A tryptophan on a loop is the landmark of this site, with methionine, phenylalanine and valine side chains on nearby strands and many acidic residues around them. The target is a DUF6265 domain-containing protein from an unclassified Erythrobacter, possibly just one domain of it.

Target sequence: MFLRVFAVAALLSLAQPAWGGETRSAEPGQVIAHASLSDLAWLEGRWLGPGIEDLPAQEAWLPPTGGVMVGTFIQQDPDGGVMFTEHMYLMREGDGLVLRLKHFGPELEGWEDKSESVSFPLLAVEGTTAYFDGMTYRREGDTLHVFVRMEEEGEPAGELAFHFSRAD

Starting minibinder, 85 residues: MSKSFERRGYNYEFKGNGGVYSYVFPFGDKVLFIIIYKGRMRIVLAELKKEPKDEEELREEVKEIAEEEMEEFEEEVEEELEEEE

A model of the two together, with the target as the first chain:
Amino acid sequence: MFLRVFAVAALLSLAQPAWGGETRSAEPGQVIAHASLSDLAWLEGRWLGPGIEDLPAQEAWLPPTGGVMVGTFIQQDPDGGVMFTEHMYLMREGDGLVLRLKHFGPELEGWEDKSESVSFPLLAVEGTTAYFDGMTYRREGDTLHVFVRMEEEGEPAGELAFHFSRAD
Amino acid sequence: MSKSFERRGYNYEFKGNGGVYSYVFPFGDKVLFIIIYKGRMRIVLAELKKEPKDEEELREEVKEIAEEEMEEFEEEVEEELEEEE
Repeated sequence: MFLRVFAVAALLSLAQPAWGGETRSAEPGQVIAHASLSDLAWLEGRWLGPGIEDLPAQEAWLPPTGGVMVGTFIQQDPDGGVMFTEHMYLMREGDGLVLRLKHFGPELEGWEDKSESVSFPLLAVEGTTAYFDGMTYRREGDTLHVFVRMEEEGEPAGELAFHFSRAD
Repeated sequence: MSKSFERRGYNYEFKGNGGVYSYVFPFGDKVLFIIIYKGRMRIVLAELKKEPKDEEELREEVKEIAEEEMEEFEEEVEEELEEEE
């Protein structure tokens, strides 16, 4: 057995595991995935679980209606109040989909200006996994996983992970 | 006075040139920010430069870090927007 063969195999192994995070990033010139709302209808429902710092969180999605899916996210604070919420639209953009959202404080103070929102283009769909730019949704039965990219000093720094159970 | 100092999730809001910063979470030995500029969002982890004695020192240190992160983020977003032609 020769070191050269082992080194080549080790390089291939390291390259693949090093890219093993759950989120994906858009590449320059990347074409947005061709998809329809029916491809993501499995998001529908109310989902409960620990959120940021194990503080309680919820997410809910209405079924496709009027060309969009409308959703909301609630993060609770340590005292059980609302820390912030999100109001979300999953909607068509060209031949693909985009998730757009706005953030609100506990008194319904909007973070974004009236005409602005945060956008996450859909990059790929694989069964009941949807890869948006920096955010991944995966449903497994009555469990919904959401992963959101984090950065430190402009570099990837792991992911926030939400592991929800269906409430109803 | 109750207990020793504990870091909690905070709702900081500041605006730079059209940007918004909100929320500081204790995240192990780090703090977590959500920063937003011109429709782009970044979740940022950052290390504290020194252990704060109380909430006021924590808020001041977090504010300095957040302003730095937002300035860098704004520059990156502006470059991306200029290249989208």

All structures and effects here come from a prediction model and may not reflect real binding. The binder meets the target mainly through its strands 2, 3 and 4. Every swap is in the binder, and each variant is built on and compared with the template, the best design so far.

## Variant 1

The swap p.Tyr21Lys replaces a strand 2 residue with no steady target contact. The predicted outcome is a gain of affinity. Lys21 donates a hydrogen bond to the backbone of target Trp111, and the pose shifts, bringing binder Phe25 onto that tryptophan. A long, positive side chain plausibly suits this acidic loop. This variant becomes the template.

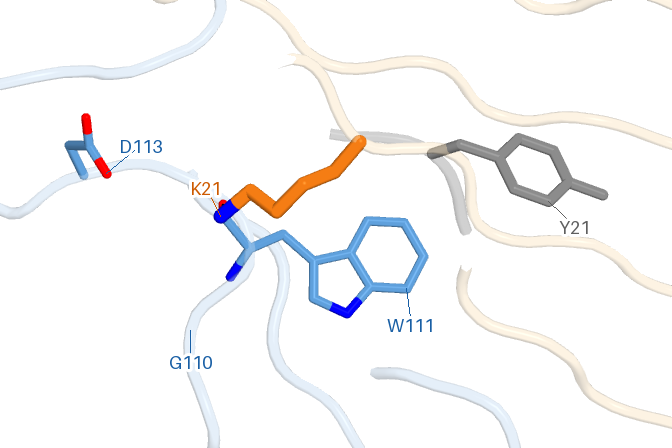
The p.Tyr21Lys swap, old side chain gray and new orange, with target Gly110, Trp111 and Asp113 in blue. Here and below, any dashes link polar atoms that lie close in one sampled model; a bond that most other predictions lack is treated as absent in the text.

## Variant 2

On strand 2, p.Tyr23Phe and p.Phe25Leu alter two rings that rest on target Trp111; Phe25 also touches target Met83 and Phe84. According to the prediction, this variant binds worse than the template. Phe23 keeps its contact, but the smaller Leu25 no longer reaches Trp111. That may contribute, though neither swap is isolated.

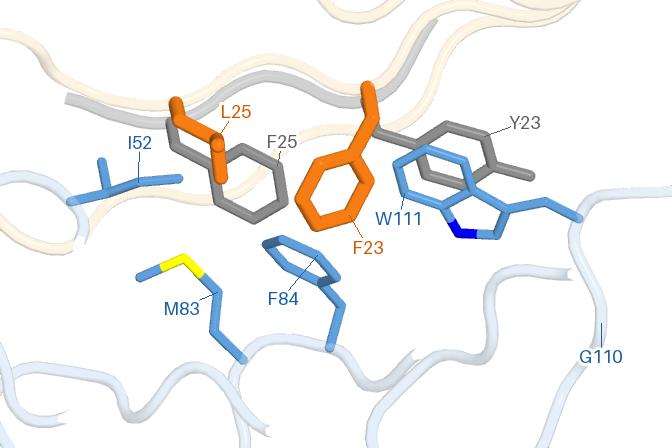
The p.Phe25Leu and p.Tyr23Phe swaps near target Met83, Phe84 and Trp111.

## Variant 3

Here p.Lys21Tyr and p.Tyr23Phe, both at target Trp111, join p.Met41Leu and p.Glu47Lys on strand 4. Met41 lies against target Val118 and Phe120, while Glu47 has no lasting partner. The variant is predicted to bind less strongly. Tyr21 forfeits the backbone hydrogen bond and Leu41 falls short of Phe120; either loss could matter.

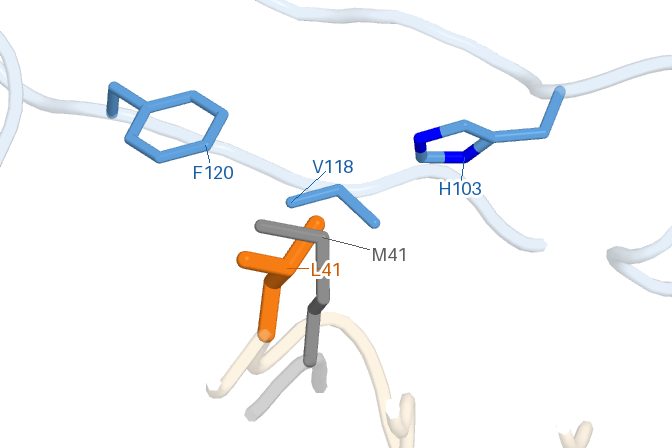
The p.Met41Leu swap near target His103, Val118 and Phe120.

## Variant 4

The swaps p.Gly18Pro and p.Met70Phe lie off the interface, while p.Arg42Lys and p.Leu45Lys alter strand 4. Arg42 forms a salt bridge with target Glu151, and Leu45 bonds to its backbone and touches target Glu152. The predicted outcome is a large loss of affinity. Lys42 keeps the bridge and Lys45 adds one to target Glu53, but binder Lys21 loses its bond to Trp111 as the pose moves. The contacts do not readily explain so large a drop.

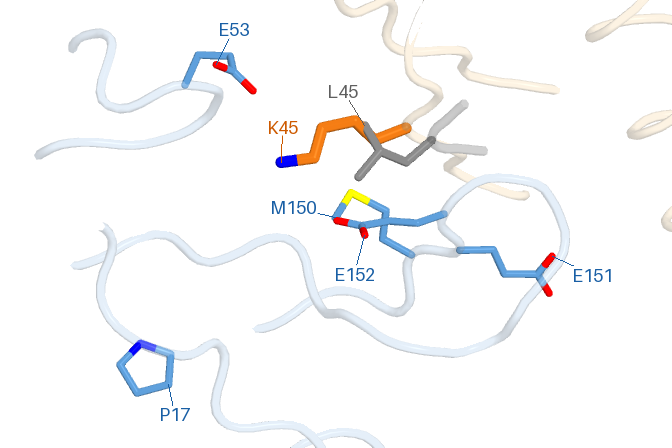
The p.Leu45Lys swap near target Glu53, Met150, Glu151 and Glu152.

## Variant 5

This variant combines p.Lys21Tyr, p.Arg42Lys and p.Leu45Lys with p.Ile43Arg. Lys21 bonds to target Trp111, the other three original residues engage target Glu151, and Ile43 also rests on target Met150. The model has it binding far worse than the template. The bond to Trp111 and the salt bridge to Glu151 vanish, and Arg43 lies against nonpolar target Val148 and Met150, probably a poor setting for a charge.

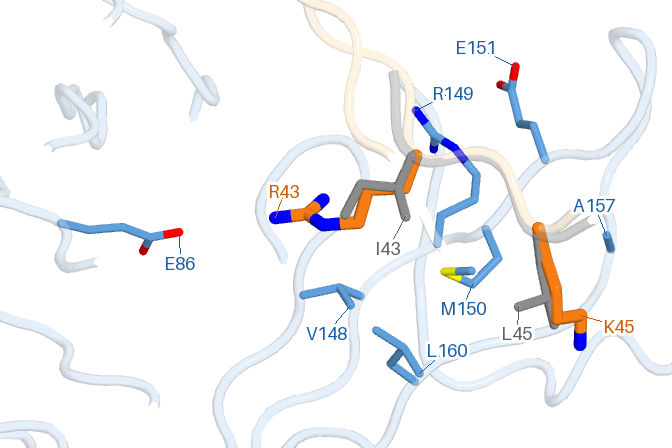
The p.Ile43Arg and p.Leu45Lys swaps near target Val148, Met150, Glu151 and Leu160.

## Variant 6

The swaps p.Phe25Tyr and p.Ile34Val, on strands 2 and 3, change residues that both touch target Phe84 and Trp111. The variant is expected to bind less strongly. Tyr25 keeps its partners, but the shorter Val34 lets go of Phe84, and binder Leu45 loses its backbone bond to target Glu151. Looser packing or a hydroxyl in a nonpolar patch could be responsible.

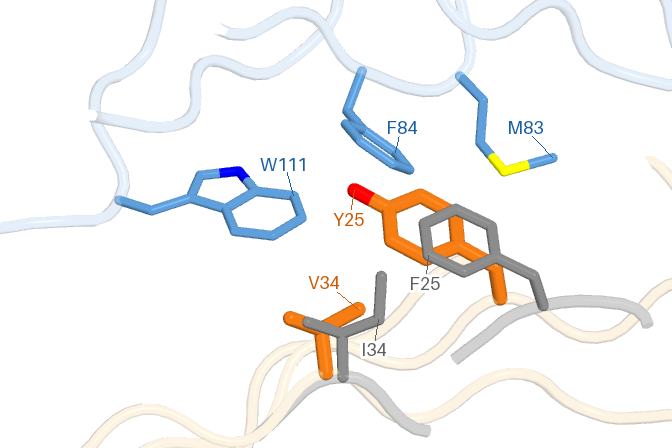
The p.Phe25Tyr and p.Ile34Val swaps near target Met83, Phe84 and Trp111.

## Variant 7

Here p.Lys21Tyr replaces the donor to the backbone of target Trp111, and p.Leu32Ile changes a strand 3 residue touching target Ile52. Affinity is predicted to fall. Tyr21 leans on Trp111 without bonding to it, and Ile32 moves to target Met150 and Leu160. The decline fits variant 1, which favors lysine over tyrosine at position 21.

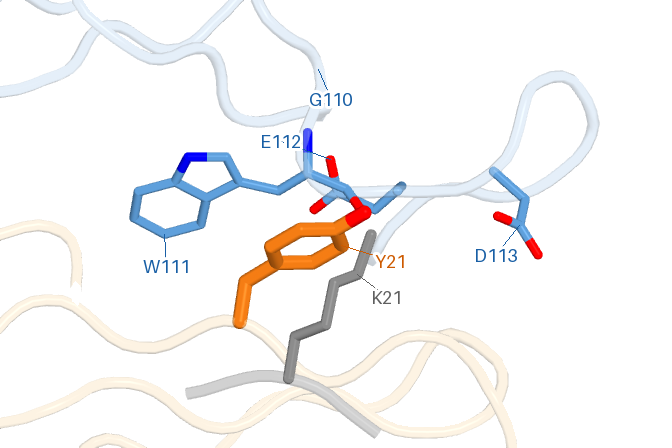
The p.Lys21Tyr swap near target Gly110, Trp111, Glu112 and Asp113.

## Variant 8

The swaps are p.Asn11Pro, p.Tyr23Glu, p.Gly39Gln and p.Ile43Met. Loop residues Asn11 and Gly39 respectively graze target Met83 and bond to target Glu116; Tyr23 rests on target Trp111, and Ile43 on target Met150. According to the prediction, binding is weaker than the template's. Met43 adds target Val148 and Leu160, and Gln39 pairs with the backbone of target Ser119. Glu23 still touches Trp111, but its charge near an acidic loop may outweigh those gains.

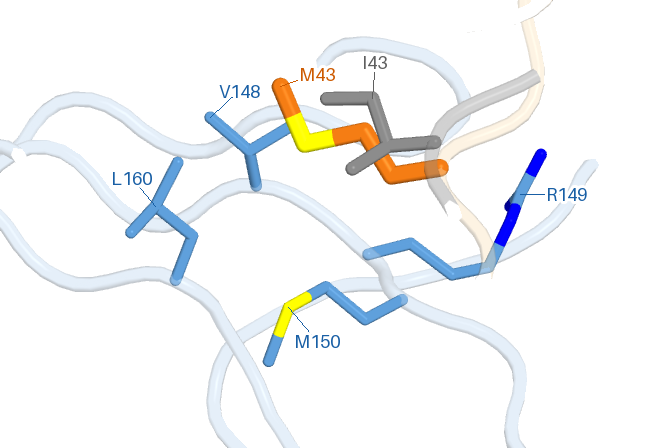
The p.Ile43Met swap near target Val148, Met150 and Leu160.

## Variant 9

With p.Gly39Val and p.Leu45Tyr, the residues replaced have backbone bonds to target Glu116 and Glu151 respectively. The variant is predicted to bind about as strongly as the template. Val39 bonds instead to target Ser119, while Tyr45 bonds to target Glu53 and lies on Met150. New contacts seem simply to offset old ones.

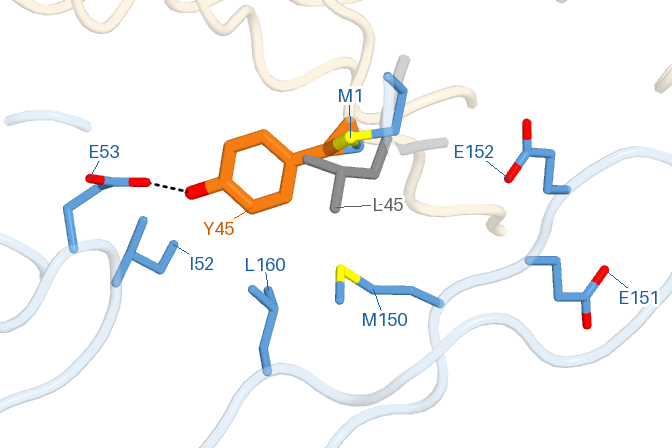
The p.Leu45Tyr swap near target Glu53, Met150 and Glu151.

## Variant 10

The swap p.Gly28Arg alters a loop residue whose backbone bonds to target Glu53, and p.Leu45His replaces the leucine beside target Glu151 and Glu152. The predicted outcome is essentially unchanged affinity. Arg28 finds no stable partner, and His45 settles on target Met150. Position 45 appears to tolerate different rings.

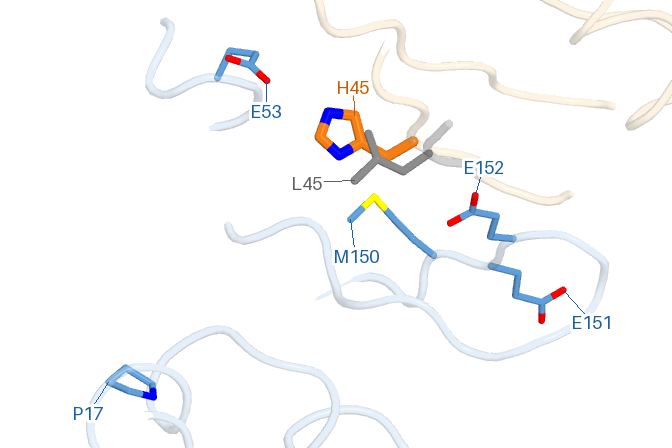
The p.Leu45His swap near target Glu53, Met150, Glu151 and Glu152.

## Variant 11

Here p.Phe25Leu changes the ring spanning target Met83, Phe84 and Trp111, and p.Ile43Leu the residue on target Met150. The model has this variant binding much like the template. Leu25 again misses Trp111, while Leu43 extends to target Val148 and Leu160. The two effects may cancel, or the ring at 25 may matter less than variant 2 suggests.

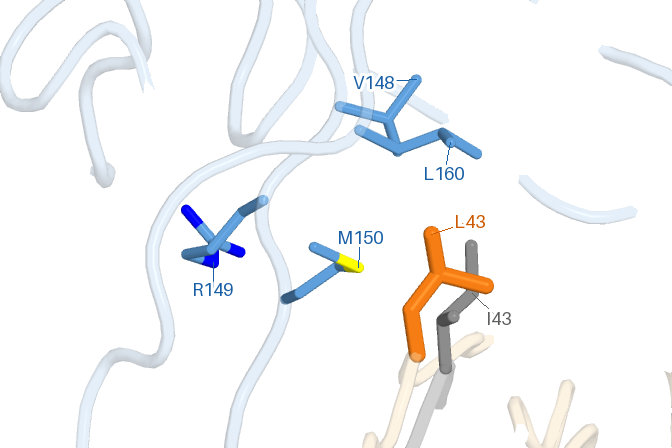
The p.Ile43Leu swap near target Val148, Met150 and Leu160.

## Variant 12

The swaps p.Leu32Tyr and p.Met41Gln replace nonpolar residues touching target Ile52 and target Val118 and Phe120, respectively. The variant is predicted to bind more strongly. Tyr32 spans target Ile52, Glu53, Met150 and Leu160 and hydrogen-bonds to Glu53. Gln41 keeps the methionine's partners and bonds to target His103. Both combine packing with a polar bond, a likely advantage, although their shares cannot be separated. This becomes the template.

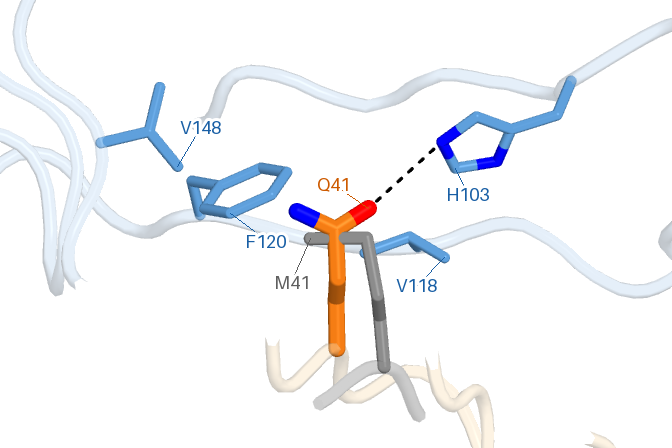
The p.Met41Gln swap near target His103, Val118 and Phe120.

## Variant 13

The swaps p.Tyr23His and p.Ile36Leu change two neighbors of target Trp111; Ile36, on strand 3, also touches target Glu112 and Val118. Affinity is predicted to stay about level. Both new residues remain on Trp111, though Leu36 leaves Val118. A smaller ring seems sufficient at position 23.

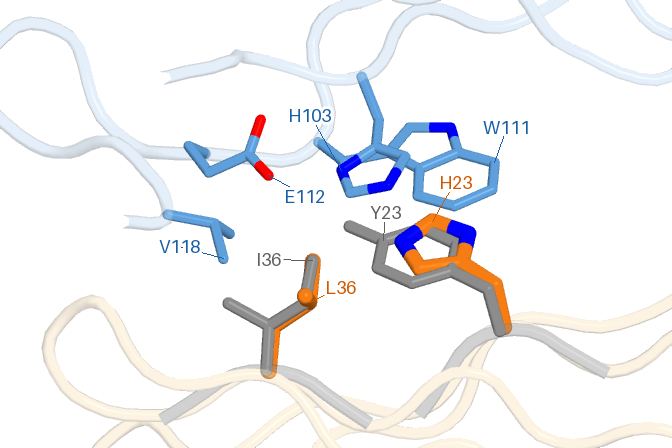
The p.Ile36Leu and p.Tyr23His swaps near target Trp111, Glu112 and Val118.

## Variant 14

The lone swap p.Tyr10Leu affects a loop residue with no consistent target contact. According to the prediction, it binds about as well as the template. Leu10 also stays clear of the target, which probably explains the result, and a restored salt bridge from binder Arg8 to target Asp79 brings no evident benefit.

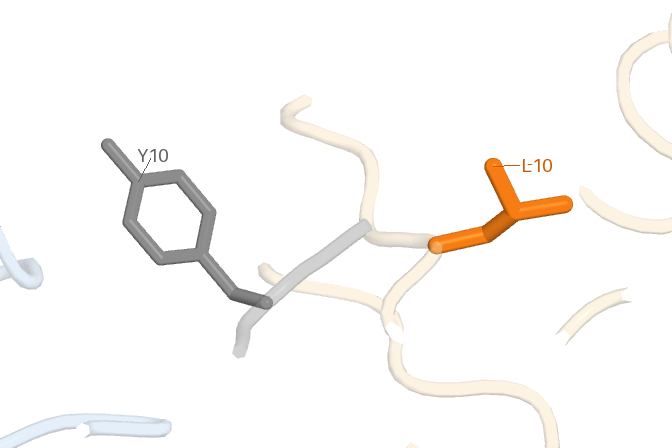
The p.Tyr10Leu swap, with the old binder laid onto the new pose and no target residue close enough to draw.

## Variant 15

This variant carries p.Tyr10Ile off the interface, p.Tyr23Phe at target Trp111, p.Ile43Thr at target Val148, Met150 and Leu160, and p.Glu69Gln on the helix. Glu69 sits near the like charges of target Glu152 and Glu153 and bonds to the latter's backbone. Binding is expected to be about as strong as before. Phe23 stays on Trp111, Thr43 loses Val148, and Gln69 only brushes the glutamates. Relieved repulsion may balance the lost contacts.

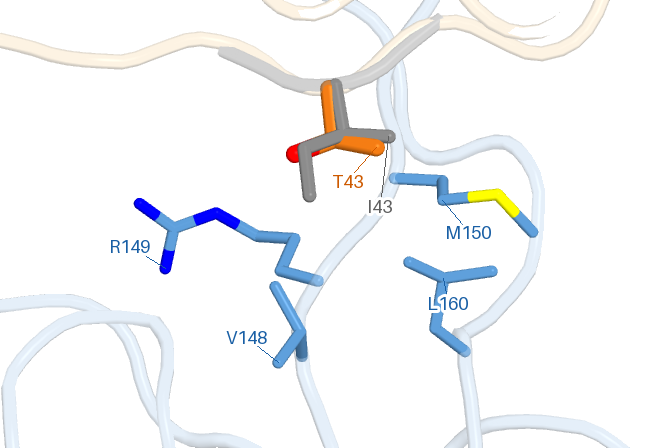
The p.Ile43Thr swap near target Val148, Met150 and Leu160.

## Variant 16

The swaps are p.Arg7Met, p.Lys21Arg, p.Tyr23Phe and p.Lys30Tyr. Loop residue Arg7 has no regular partner, Lys21 and Tyr23 engage target Trp111, and Lys30 on strand 3 forms a salt bridge with target Glu53. The predicted outcome is a large loss of affinity. Arg21 still bonds to Trp111, but the bridge is gone, and Phe23 and binder Phe25 both slide off the tryptophan. Since Phe23 is tolerated in variant 15, the other swaps or their combination probably drive this shift.

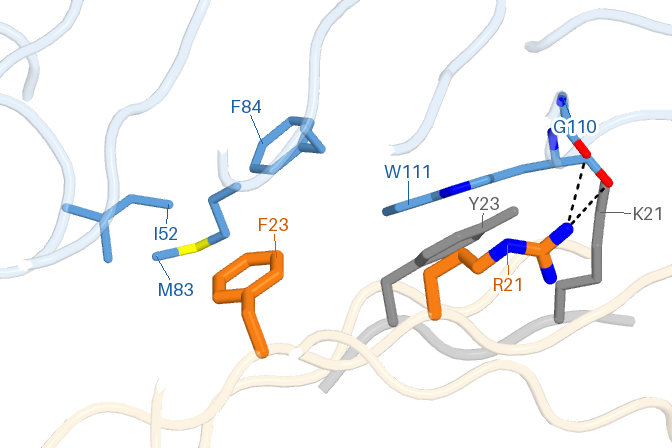
The p.Lys21Arg and p.Tyr23Phe swaps near target Ile52, Met83, Phe84 and Trp111, with the old binder laid onto the new pose.

## Variant 17

Here p.Gly9Phe and p.Asn11Arg alter a loop, and p.Glu69His and p.Glu74Lys the helix. Of the old residues, only Glu69 stays near the target, beside Glu152 and Glu153. The model has this variant binding better than the template. Phe9 covers target Asp77, Pro78 and Met83, while Arg11 bonds to the backbone of target Val82 and Met83 and touches Pro106. His69 and Lys74 make no steady contact but reduce negative charge. The added loop surface is a likely contributor, though no swap is isolated. All of them are kept.

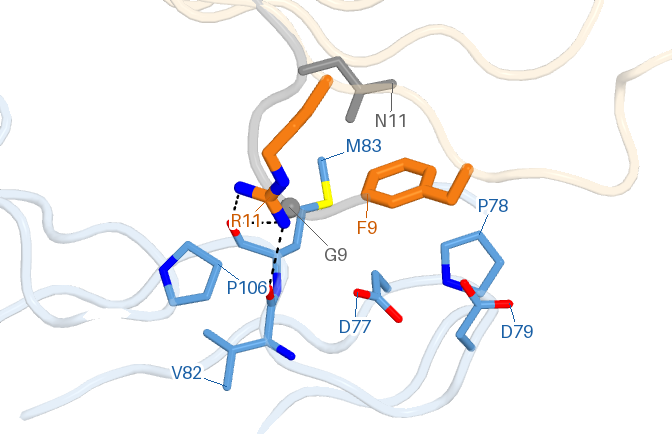
The p.Asn11Arg and p.Gly9Phe swaps near target Asp77, Pro78, Val82, Met83 and Pro106.

## What the target asks for

Variant 17 is the best design overall, with a confidently modelled interface and predicted binding far stronger than the start's. It carries p.Gly9Phe, p.Asn11Arg, p.Tyr21Lys, p.Leu32Tyr, p.Met41Gln, p.Glu69His and p.Glu74Lys.

Final sequence: MSKSFERRFYRYEFKGNGGVKSYVFPFGDKVYFIIIYKGRQRIVLAELKKEPKDEEELREEVKEIAEEHMEEFKEEVEEELEEEE

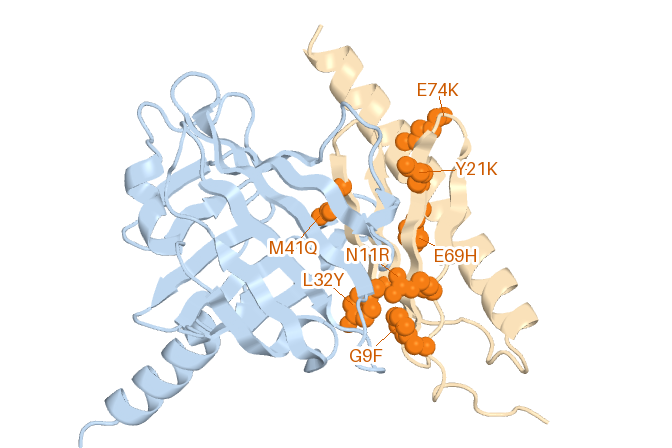
The final complex, target pale blue and binder pale orange, with side chains that differ from the start as orange spheres.

The predictions favor surrounding target Trp111, Met83 and Phe84 with a ring at binder position 23, phenylalanine at 25 and isoleucine at 34, while lysine at 21 bonds to the tryptophan's backbone. That lysine gives the only predicted gain traced to a single swap. Binder Phe27, Phe9 and Arg11 extend the cover around target Met83.

Elsewhere, they favor side chains that both pack and hydrogen-bond: binder Tyr32 at target Glu53 and Gln41 at target His103. Position 43 suits an uncharged residue on target Met150 and Leu160, with its backbone paired to Glu151. Binder Lys30 and Arg42 supply salt bridges to target Glu53 and Glu151.

The predictions argue against tyrosine at 21 and, less firmly because the swaps come in groups, against glutamate at 23, arginine at 43, lysine at both 42 and 45, and removing Lys30. Even on this acidic surface, an added positive charge does not reliably improve predicted binding.